The target is a RusA family crossover junction endodeoxyribonuclease from Scytonemataceae: MLEFWIEGRAIGKARPRFGRNGVVHTARGYGAWKSDAVLQLIRLNLPEAPKPARIECYFVNFASSDVDNLVGAVLDALVQGGVLGNDSSSYITAASGTFARTKGKRGEEKPIGVLVRILPAQIEYIDLDLKAFAA

The starting design is a 76-residue minibinder: REEEEELEEEIRYLIEIIYKAFRVFIDLVRALINTKDPKERKRLFRRIRVIAEIIREDIEELIEDLEELREVRENQ

Structure prediction before any mutation:
Amino acid sequence: MLEFWIEGRAIGKARPRFGRNGVVHTARGYGAWKSDAVLQLIRLNLPEAPKPARIECYFVNFASSDVDNLVGAVLDALVQGGVLGNDSSSYITAASGTFARTKGKRGEEKPIGVLVRILPAQIEYIDLDLKAFAA
Amino acid sequence: REEEEELEEEIRYLIEIIYKAFRVFIDLVRALINTKDPKERKRLFRRIRVIAEIIREDIEELIEDLEELREVRENQ
Repeated sequence: MLEFWIEGRAIGKARPRFGRNGVVHTARGYGAWKSDAVLQLIRLNLPEAPKPARIECYFVNFASSDVDNLVGAVLDALVQGGVLGNDSSSYITAASGTFARTKGKRGEEKPIGVLVRILPAQIEYIDLDLKAFAA
Repeated sequence: REEEEELEEEIRYLIEIIYKAFRVFIDLVRALINTKDPKERKRLFRRIRVIAEIIREDIEELIEDLEELREVRENQ
């Protein structure tokens, strides 16, 4: 199991928008956040994640409307930083995001960032009976 | 106005990130020069390439942000 902290408010990759000359833009600030996150990952000197893996993200002491975009941003950083080889199903069986808060003293500045846990995983098999969902 | 302030803040943040990335790049190059172990050299080369990619991407984004800032100011 790997567990580490990425300091800073994560910014999700929004839908591309087109500029005046057809230039494609991501959400404002996404690139800078991802670059800083990758720099932090490199300084942590983490081993490569197990294959396959399960990824848990805890977005601590900040709010956002799009938890799935935040999980995607963390996965992008993990891939670019070399912790993950790829974010496909052959490398990751599940990825989750949770907004979380810490308890602290009044007036004390709270940490803002992403707690990431990476656990070994295996392919899940389910028994599927589609007739159970028929009207 | 609000857009101009948000854009200016992003530009300042991006400049900080580019500076930090350059420091990491320099540290990794110095480590590479002083390292003889083939496995560690390969690992350092890989990281240096990642940092170089980050610097390039961030500079391109900075240039785009500066062009956008000019347009916002001209439309006021």

The site centres on the target helix running from Gly31 to Arg43, with Arg28 and Gly29 in the loop before it, Asn45 and Leu46 in the loop after, and Val79 to Gly82 alongside. The binder lays two helices against it, with positions 10 to 24 facing the target from the first and 43 to 71 from the second.

All structures and binding outcomes here are computed; none is measured. Swaps always refer to the binder, and each variant is compared with the template, the best design so far, beginning with the starting sequence.

Does V50Q/E53Y/E57D/E71Y weaken binding?

Prediction: Yes, greatly. Val50 packs against the target's Ile42 and Gln80, whereas Gln50 only hydrogen-bonds to the Gln80 backbone. Tyr71 trades a salt bridge to target Arg20 for packing, positions 53 and 57 lose their faint contact, and binder Arg47 loses its hydrogen bonds. Removing nonpolar cover from Ile42 may be costly, but the swaps can't be separated.

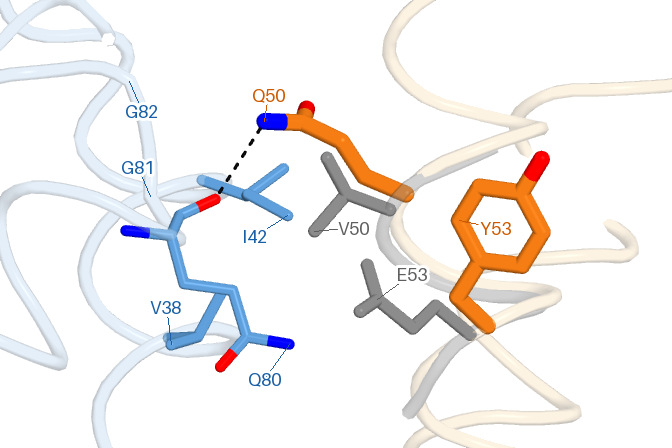
V50Q and E53Y near target Ile42 and Gln80, with old side chains gray, new ones orange and target residues blue. Each close-up shows one of several predicted models, with close polar atoms joined by dashes; some don't hold up in repeat predictions, and the text doesn't count them.

Is binding better after R43K, or not?

Prediction: Not better; about the same. The binder's Arg43, on the second helix, hydrogen-bonds to target Asn45, while the shorter lysine finds no steady partner. That bond appears dispensable here.

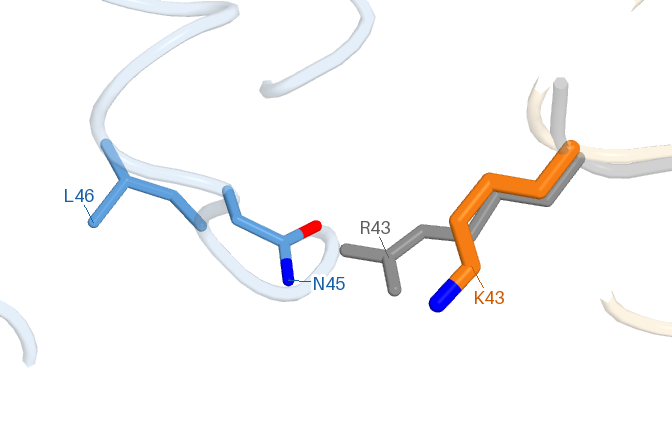
R43K beside target Asn45 and Leu46.

How is the thermodynamic favourability of binding affected by L14K/E57L?

Prediction: It goes down. Leu14, on the first helix, rests on the target's Ala32, which Lys14 hardly reaches. Leu57 loses a glancing contact with target Gln80, and binder Val50 also slips off that residue. A charged side chain plausibly suits alanine's methyl group poorly, though either swap could be responsible.

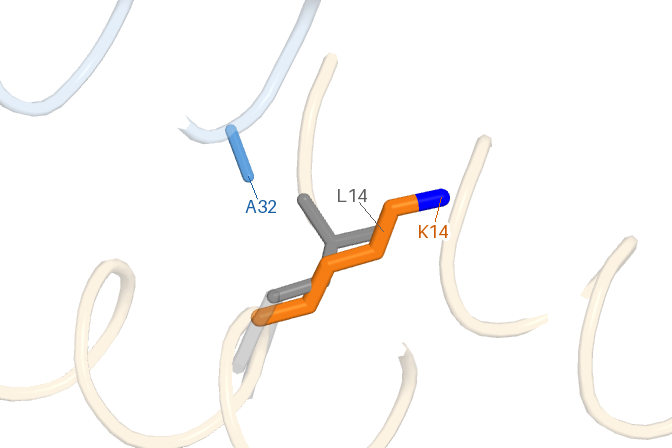
L14K beside target Ala32.

What consequence does L14F/R43M have for binding?

Prediction: Essentially none. Phe14 keeps leucine's contact with target Ala32 and extends to Gly31, while Met43 gives up the hydrogen bond to target Asn45. Position 14 seems to have room for a larger hydrophobic group, with no net reward in this pairing.

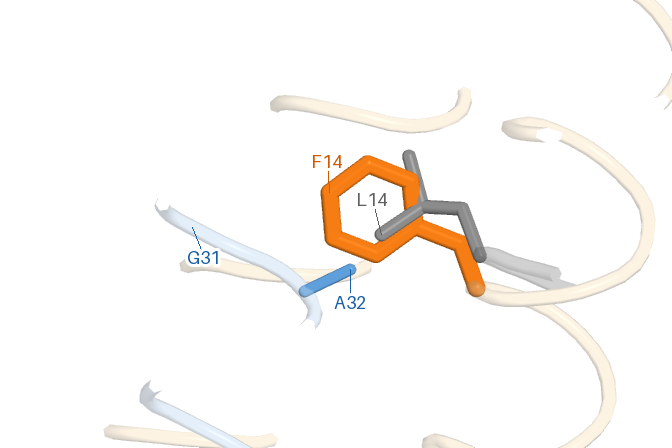
L14F against target Gly31 and Ala32.

Does E57K weaken binding?

Prediction: No, binding looks unaffected. Glu57 only grazes the target's Gln80, and Lys57 makes no lasting contact. Tolerating a charge reversal suggests that this position lies outside the working interface.

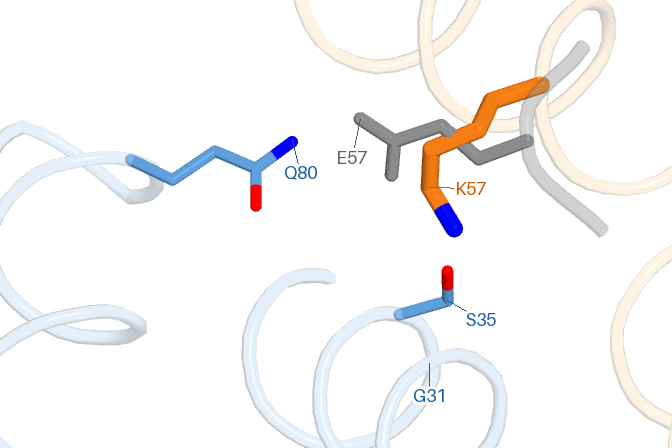
E57K with target Gly31, Ser35 and Gln80.

Is binding better after V24R/V50F/I54V/E71D, or not?

Prediction: It's far worse. In the template, Val24 packs on target Leu39, Val50 on Ile42 and Gln80, and Ile54 on Ser35 and Val38, while Glu71 pairs with target Arg20. The variant cannot be placed reliably, so its contacts are unknown. Changing charge and size across the hydrophobic centre probably spoils the fit.

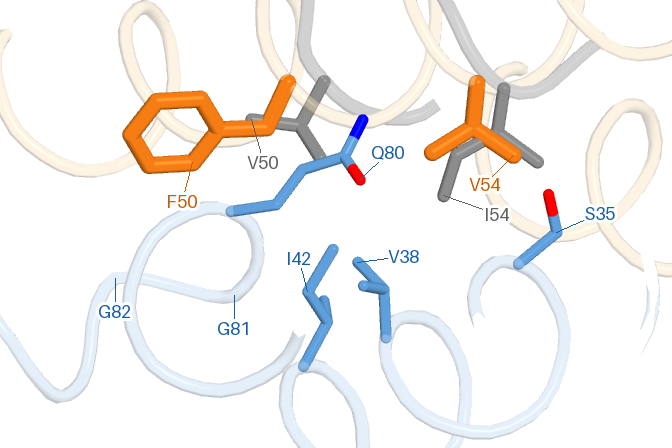
V50F and I54V near target Ser35, Val38, Ile42 and Gln80.

How does E71Q affect the thermodynamic favourability of binding?

Prediction: It is about unchanged. Neutral glutamine loses the salt bridge from Glu71, near the end of the second helix, to the target's Arg20. Peripheral ion pairs often contribute little because water competes for both charges.

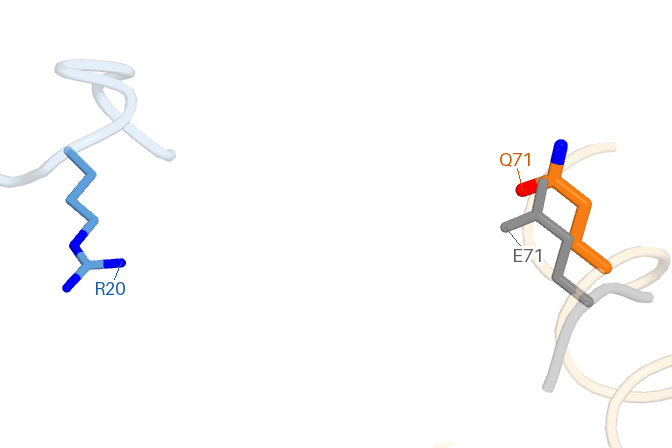
E71Q beside target Arg20.

What does E6H/L7A/I17V/E61D do to binding?

Prediction: Very little. Positions 6 and 7 only brush target Arg28, before and after, and position 61 stays marginal near Gly31. Val17 keeps isoleucine's packing on target Ser35 and Asp36 and adds Ala32, so a smaller branched side chain appears sufficient.

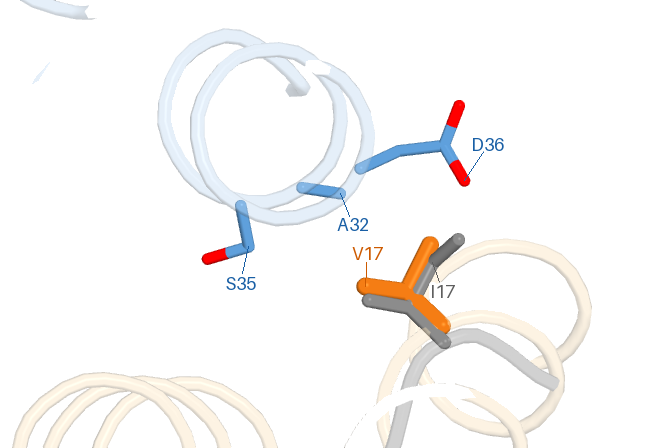
I17V against target Ala32, Ser35 and Asp36.

Does R47N weaken binding?

Prediction: No, it strengthens it. Arg47, on the second helix, hydrogen-bonds to the target's Asn45 and the backbone of Ile42. Asn47 gives up those bonds and packs on Ile42, while binder Ile51 gains contact with target Leu39. Replacing a long, flexible side chain may let the helix settle more snugly on this hydrophobic patch. The variant becomes the template.

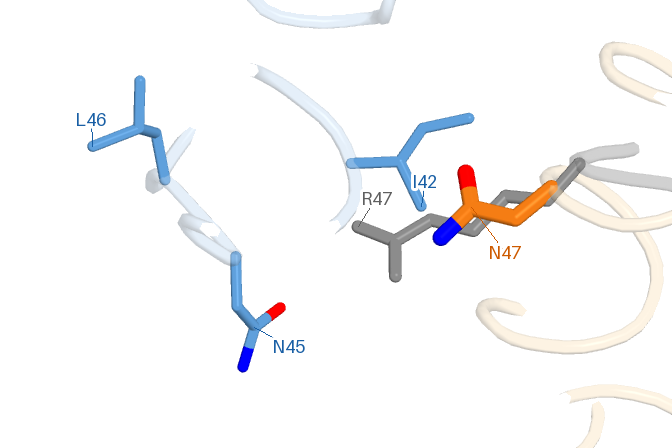
R47N with target Ile42, Asn45 and Leu46.

Is binding better after I17V/D58N, or not?

Prediction: Better, yes. Val17 now packs on target Ala32 and Ser35, where isoleucine met Ser35 and Asp36. Asn58 keeps aspartate's hydrogen bond to Ser35 without the negative charge, which may help near target Asp36. Further along, binder Val24 packs on the target's Arg43, and binder Asp27 forms a salt bridge with it. Neither swap is tested alone, and both enter the template.

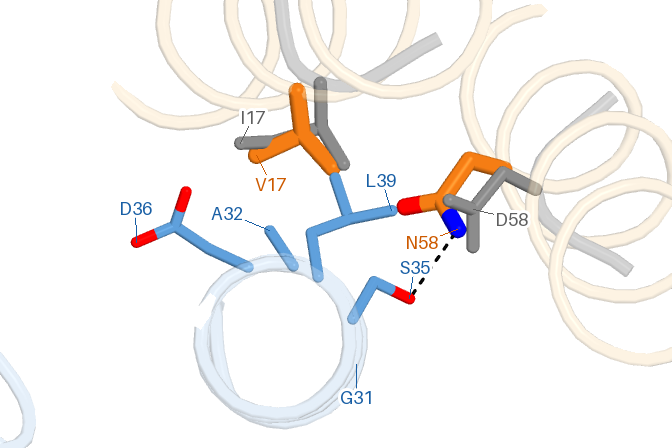
I17V and D58N around target Ala32, Ser35 and Asp36.

How is the thermodynamic favourability of binding affected by R23D/R43M/R46Y/N58W?

Prediction: It falls steeply. Binder Arg23 is marginal, but the template's Arg43 hydrogen-bonds to target Asn45 and the Leu46 backbone, Arg46 to the Gln80 backbone, and Asn58 to Ser35. No dependable bound structure emerges for the variant. Losing several polar anchors while forcing tryptophan against the target helix is a possible cause.

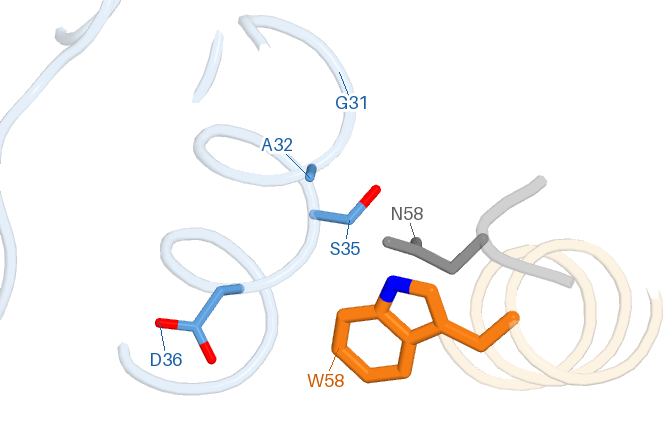
N58W near target Gly31, Ala32, Ser35 and Asp36.

What consequence does Y13V have for binding?

Prediction: None to speak of. The template's Tyr13, on the first helix, lies against target Ala32 and Trp33. Valine scarcely reaches Ala32, and binder Glu10 loses its hydrogen bond to the backbone of target Gly29. The ring seems to contribute less than its contacts suggest.

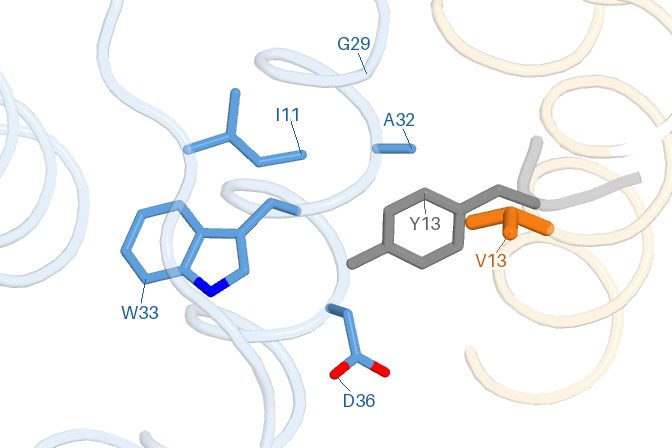
Y13V near target Gly29, Ala32 and Trp33.

Does Y13L/L28I weaken binding?

Prediction: No, it stays about level. Leu13 also gives up most of tyrosine's packing, and the bond to target Gly29 goes again. Binder Ile28 packs on target Ile42, which leucine only skims, and binder Lys20 and Ile54 gain contact with Leu39. These gains may offset small losses, or all may be minor.

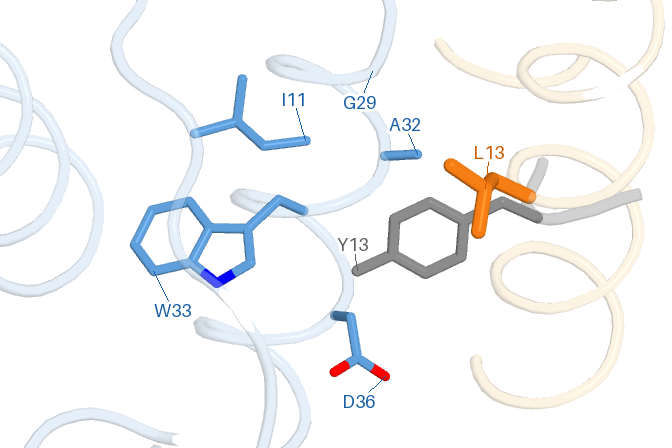
Y13L near target Ala32 and Trp33.

Is binding better after Y13H, or not?

Prediction: Not better; much the same. Histidine's smaller ring keeps the contact with target Ala32 but not Trp33, and Glu10 again lets go of target Gly29. Position 13 appears permissive.

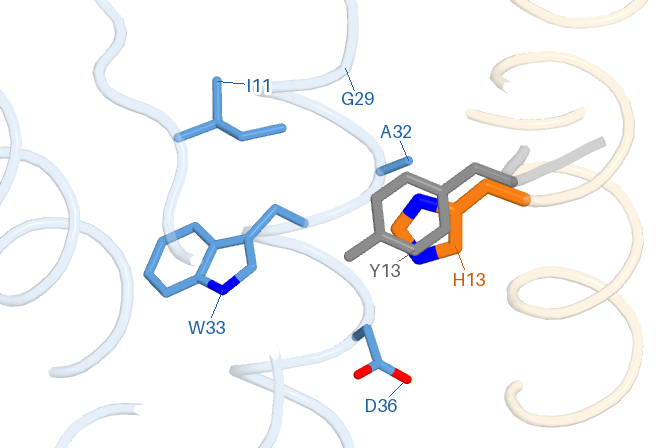
Y13H with target Ala32, Trp33 and Asp36.

How does Y13L/I54W affect the thermodynamic favourability of binding?

Prediction: It drops sharply. Trp54 keeps isoleucine's contacts with target Ser35 and Val38, adds Leu39 and hydrogen-bonds to Gln80, but the whole binder shifts. New contacts form around target Asn45, while binder Glu10, Leu13 and Val17 lose packing at the Arg28 and Ala32 end. Since Y13L is tolerated in an earlier variant, the likelier cause is the bulky indole levering the binder out of place.

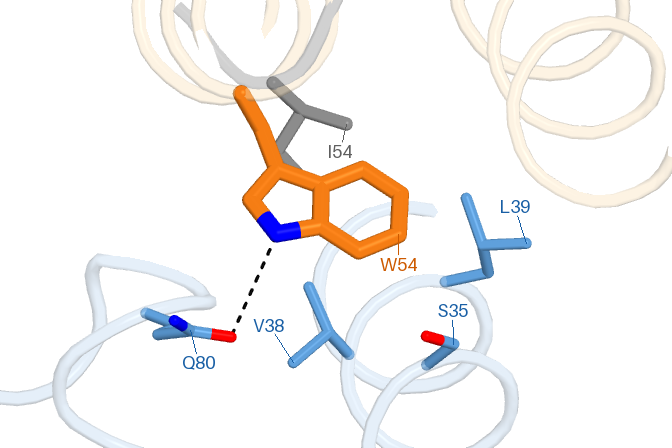
I54W among target Ser35, Val38, Leu39 and Gln80, with the old binder laid onto the new pose.

What does E6A/E10D do to binding?

Prediction: Binding is about unchanged. Position 6 remains on the fringe of the target's Arg28. Asp10, though shorter than glutamate, preserves both the packing on Arg28 and the hydrogen bond to the Gly29 backbone, so either acid seems to serve.

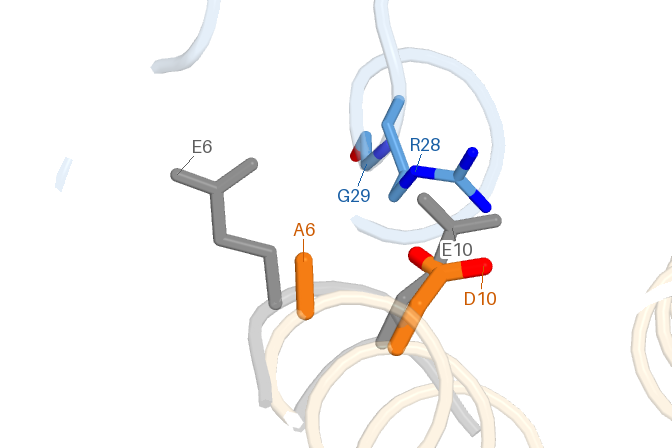
E10D and E6A beside target Arg28 and Gly29.

Does K20F/R23K/V24T/R43K weaken binding?

Prediction: No, it strengthens it. Binder Lys20 forms a salt bridge with target Asp36; Phe20 instead spreads over the target's Leu39, Gln40 and Arg43. Thr24 keeps valine's packing on Leu39 and Arg43 and adds a hydrogen bond to that arginine. Binder Lys23 stays marginal, and binder Lys43 retains the bonds to target Asn45 and the Leu46 backbone. Broader nonpolar cover and a well-placed hydroxyl could explain the gain, though neither is isolated. All four swaps join the template.

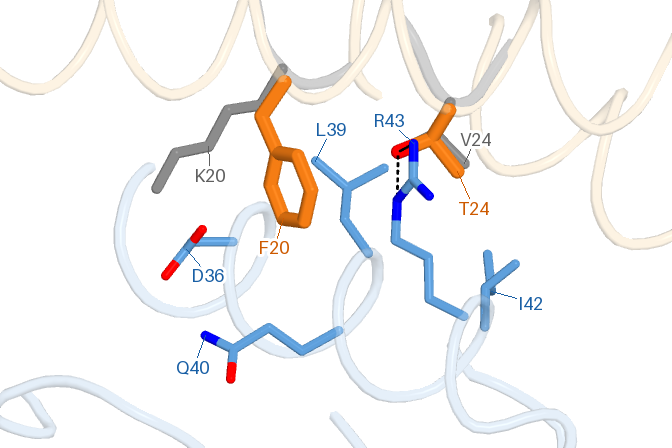
V24T and K20F against target Leu39, Gln40 and Arg43.

Is binding better after F20I/T24I/K43Q/V50R, or not?

Prediction: It's worse. Ile20 reaches only target Leu39, Ile24 cannot hydrogen-bond to target Arg43, and Gln43 loses the bonds to the Asn45 loop. Arg50 still touches target Ile42, adding Gly81 and a bond to the Gln80 backbone, but binder Asp27 loses its salt bridge and Leu28 its packing on Ile42. The cost may be spread over several swaps.

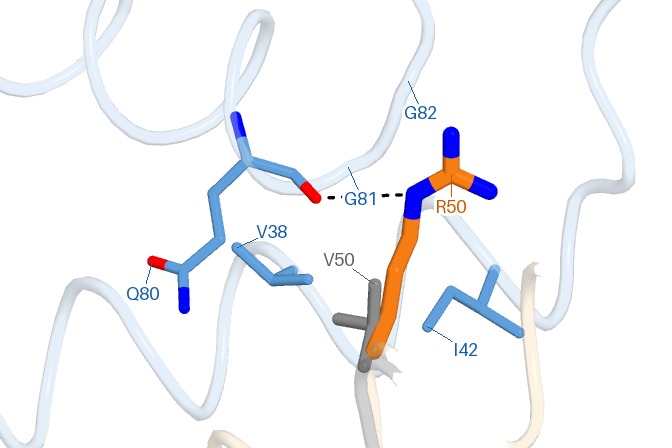
V50R near target Ile42, Gln80 and Gly81.

How is the thermodynamic favourability of binding affected by E6D/A21M/L28I/D65F?

Prediction: It goes down a long way. Ala21 sits against target Leu39, and the longer Met21 reaches Ser35 too. Positions 6 and 65 remain peripheral, and Ile28 loosens leucine's contact with target Ile42. Binder Glu10 loses its salt bridge to target Arg28, Tyr13 leaves Trp33, and Val17 leaves Ser35. Methionine may be wedging the first helix away, although it is never tested alone.

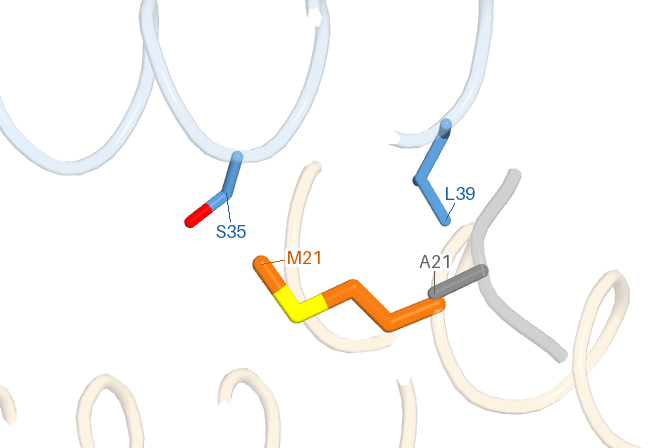
A21M against target Ser35 and Leu39.

The best design carries I17V/K20F/R23K/V24T/R43K/R47N/D58N. It has a confidently modelled interface and is predicted to bind far better than the start: REEEEELEEEIRYLIEVIYFAFKTFIDLVRALINTKDPKERKKLFRNIRVIAEIIRENIEELIEDLEELREVRENQ

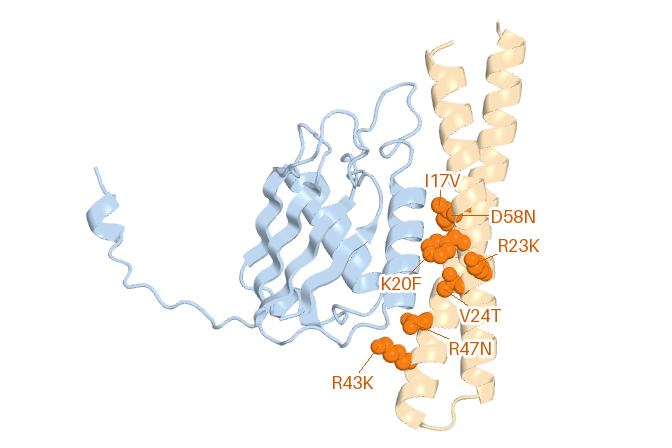
The final complex, with the target pale blue, the binder pale orange and side chains that differ from the start as orange spheres.

For this target, the predictions favour a close hydrophobic fit over its Val38, Leu39 and Ile42. The binder supplies it with Ala21, Leu28, Val50, Ile51 and Ile54, along with an aromatic ring at 20 and a compact asparagine at 47. Near target Ala32, they favour a small branched residue at 17 and a nonpolar one at 14.

Around that centre, the favoured design places polar partners: Thr24 and Asp27 for the target's Arg43, Asn58 for Ser35, acids at 10 and 68 for Arg28, and basic side chains at 43 and 46 for the target backbone at Leu46, Val79 and Gln80. Binder positions 13, 57 and 71 look forgiving.

The predictions discourage extra bulk at 21, 54 and 58, lysine at 14, and larger or polar replacements for Val50, though each warning comes from variants with several swaps. They favour keeping both helices seated over adding contacts that disturb the fit.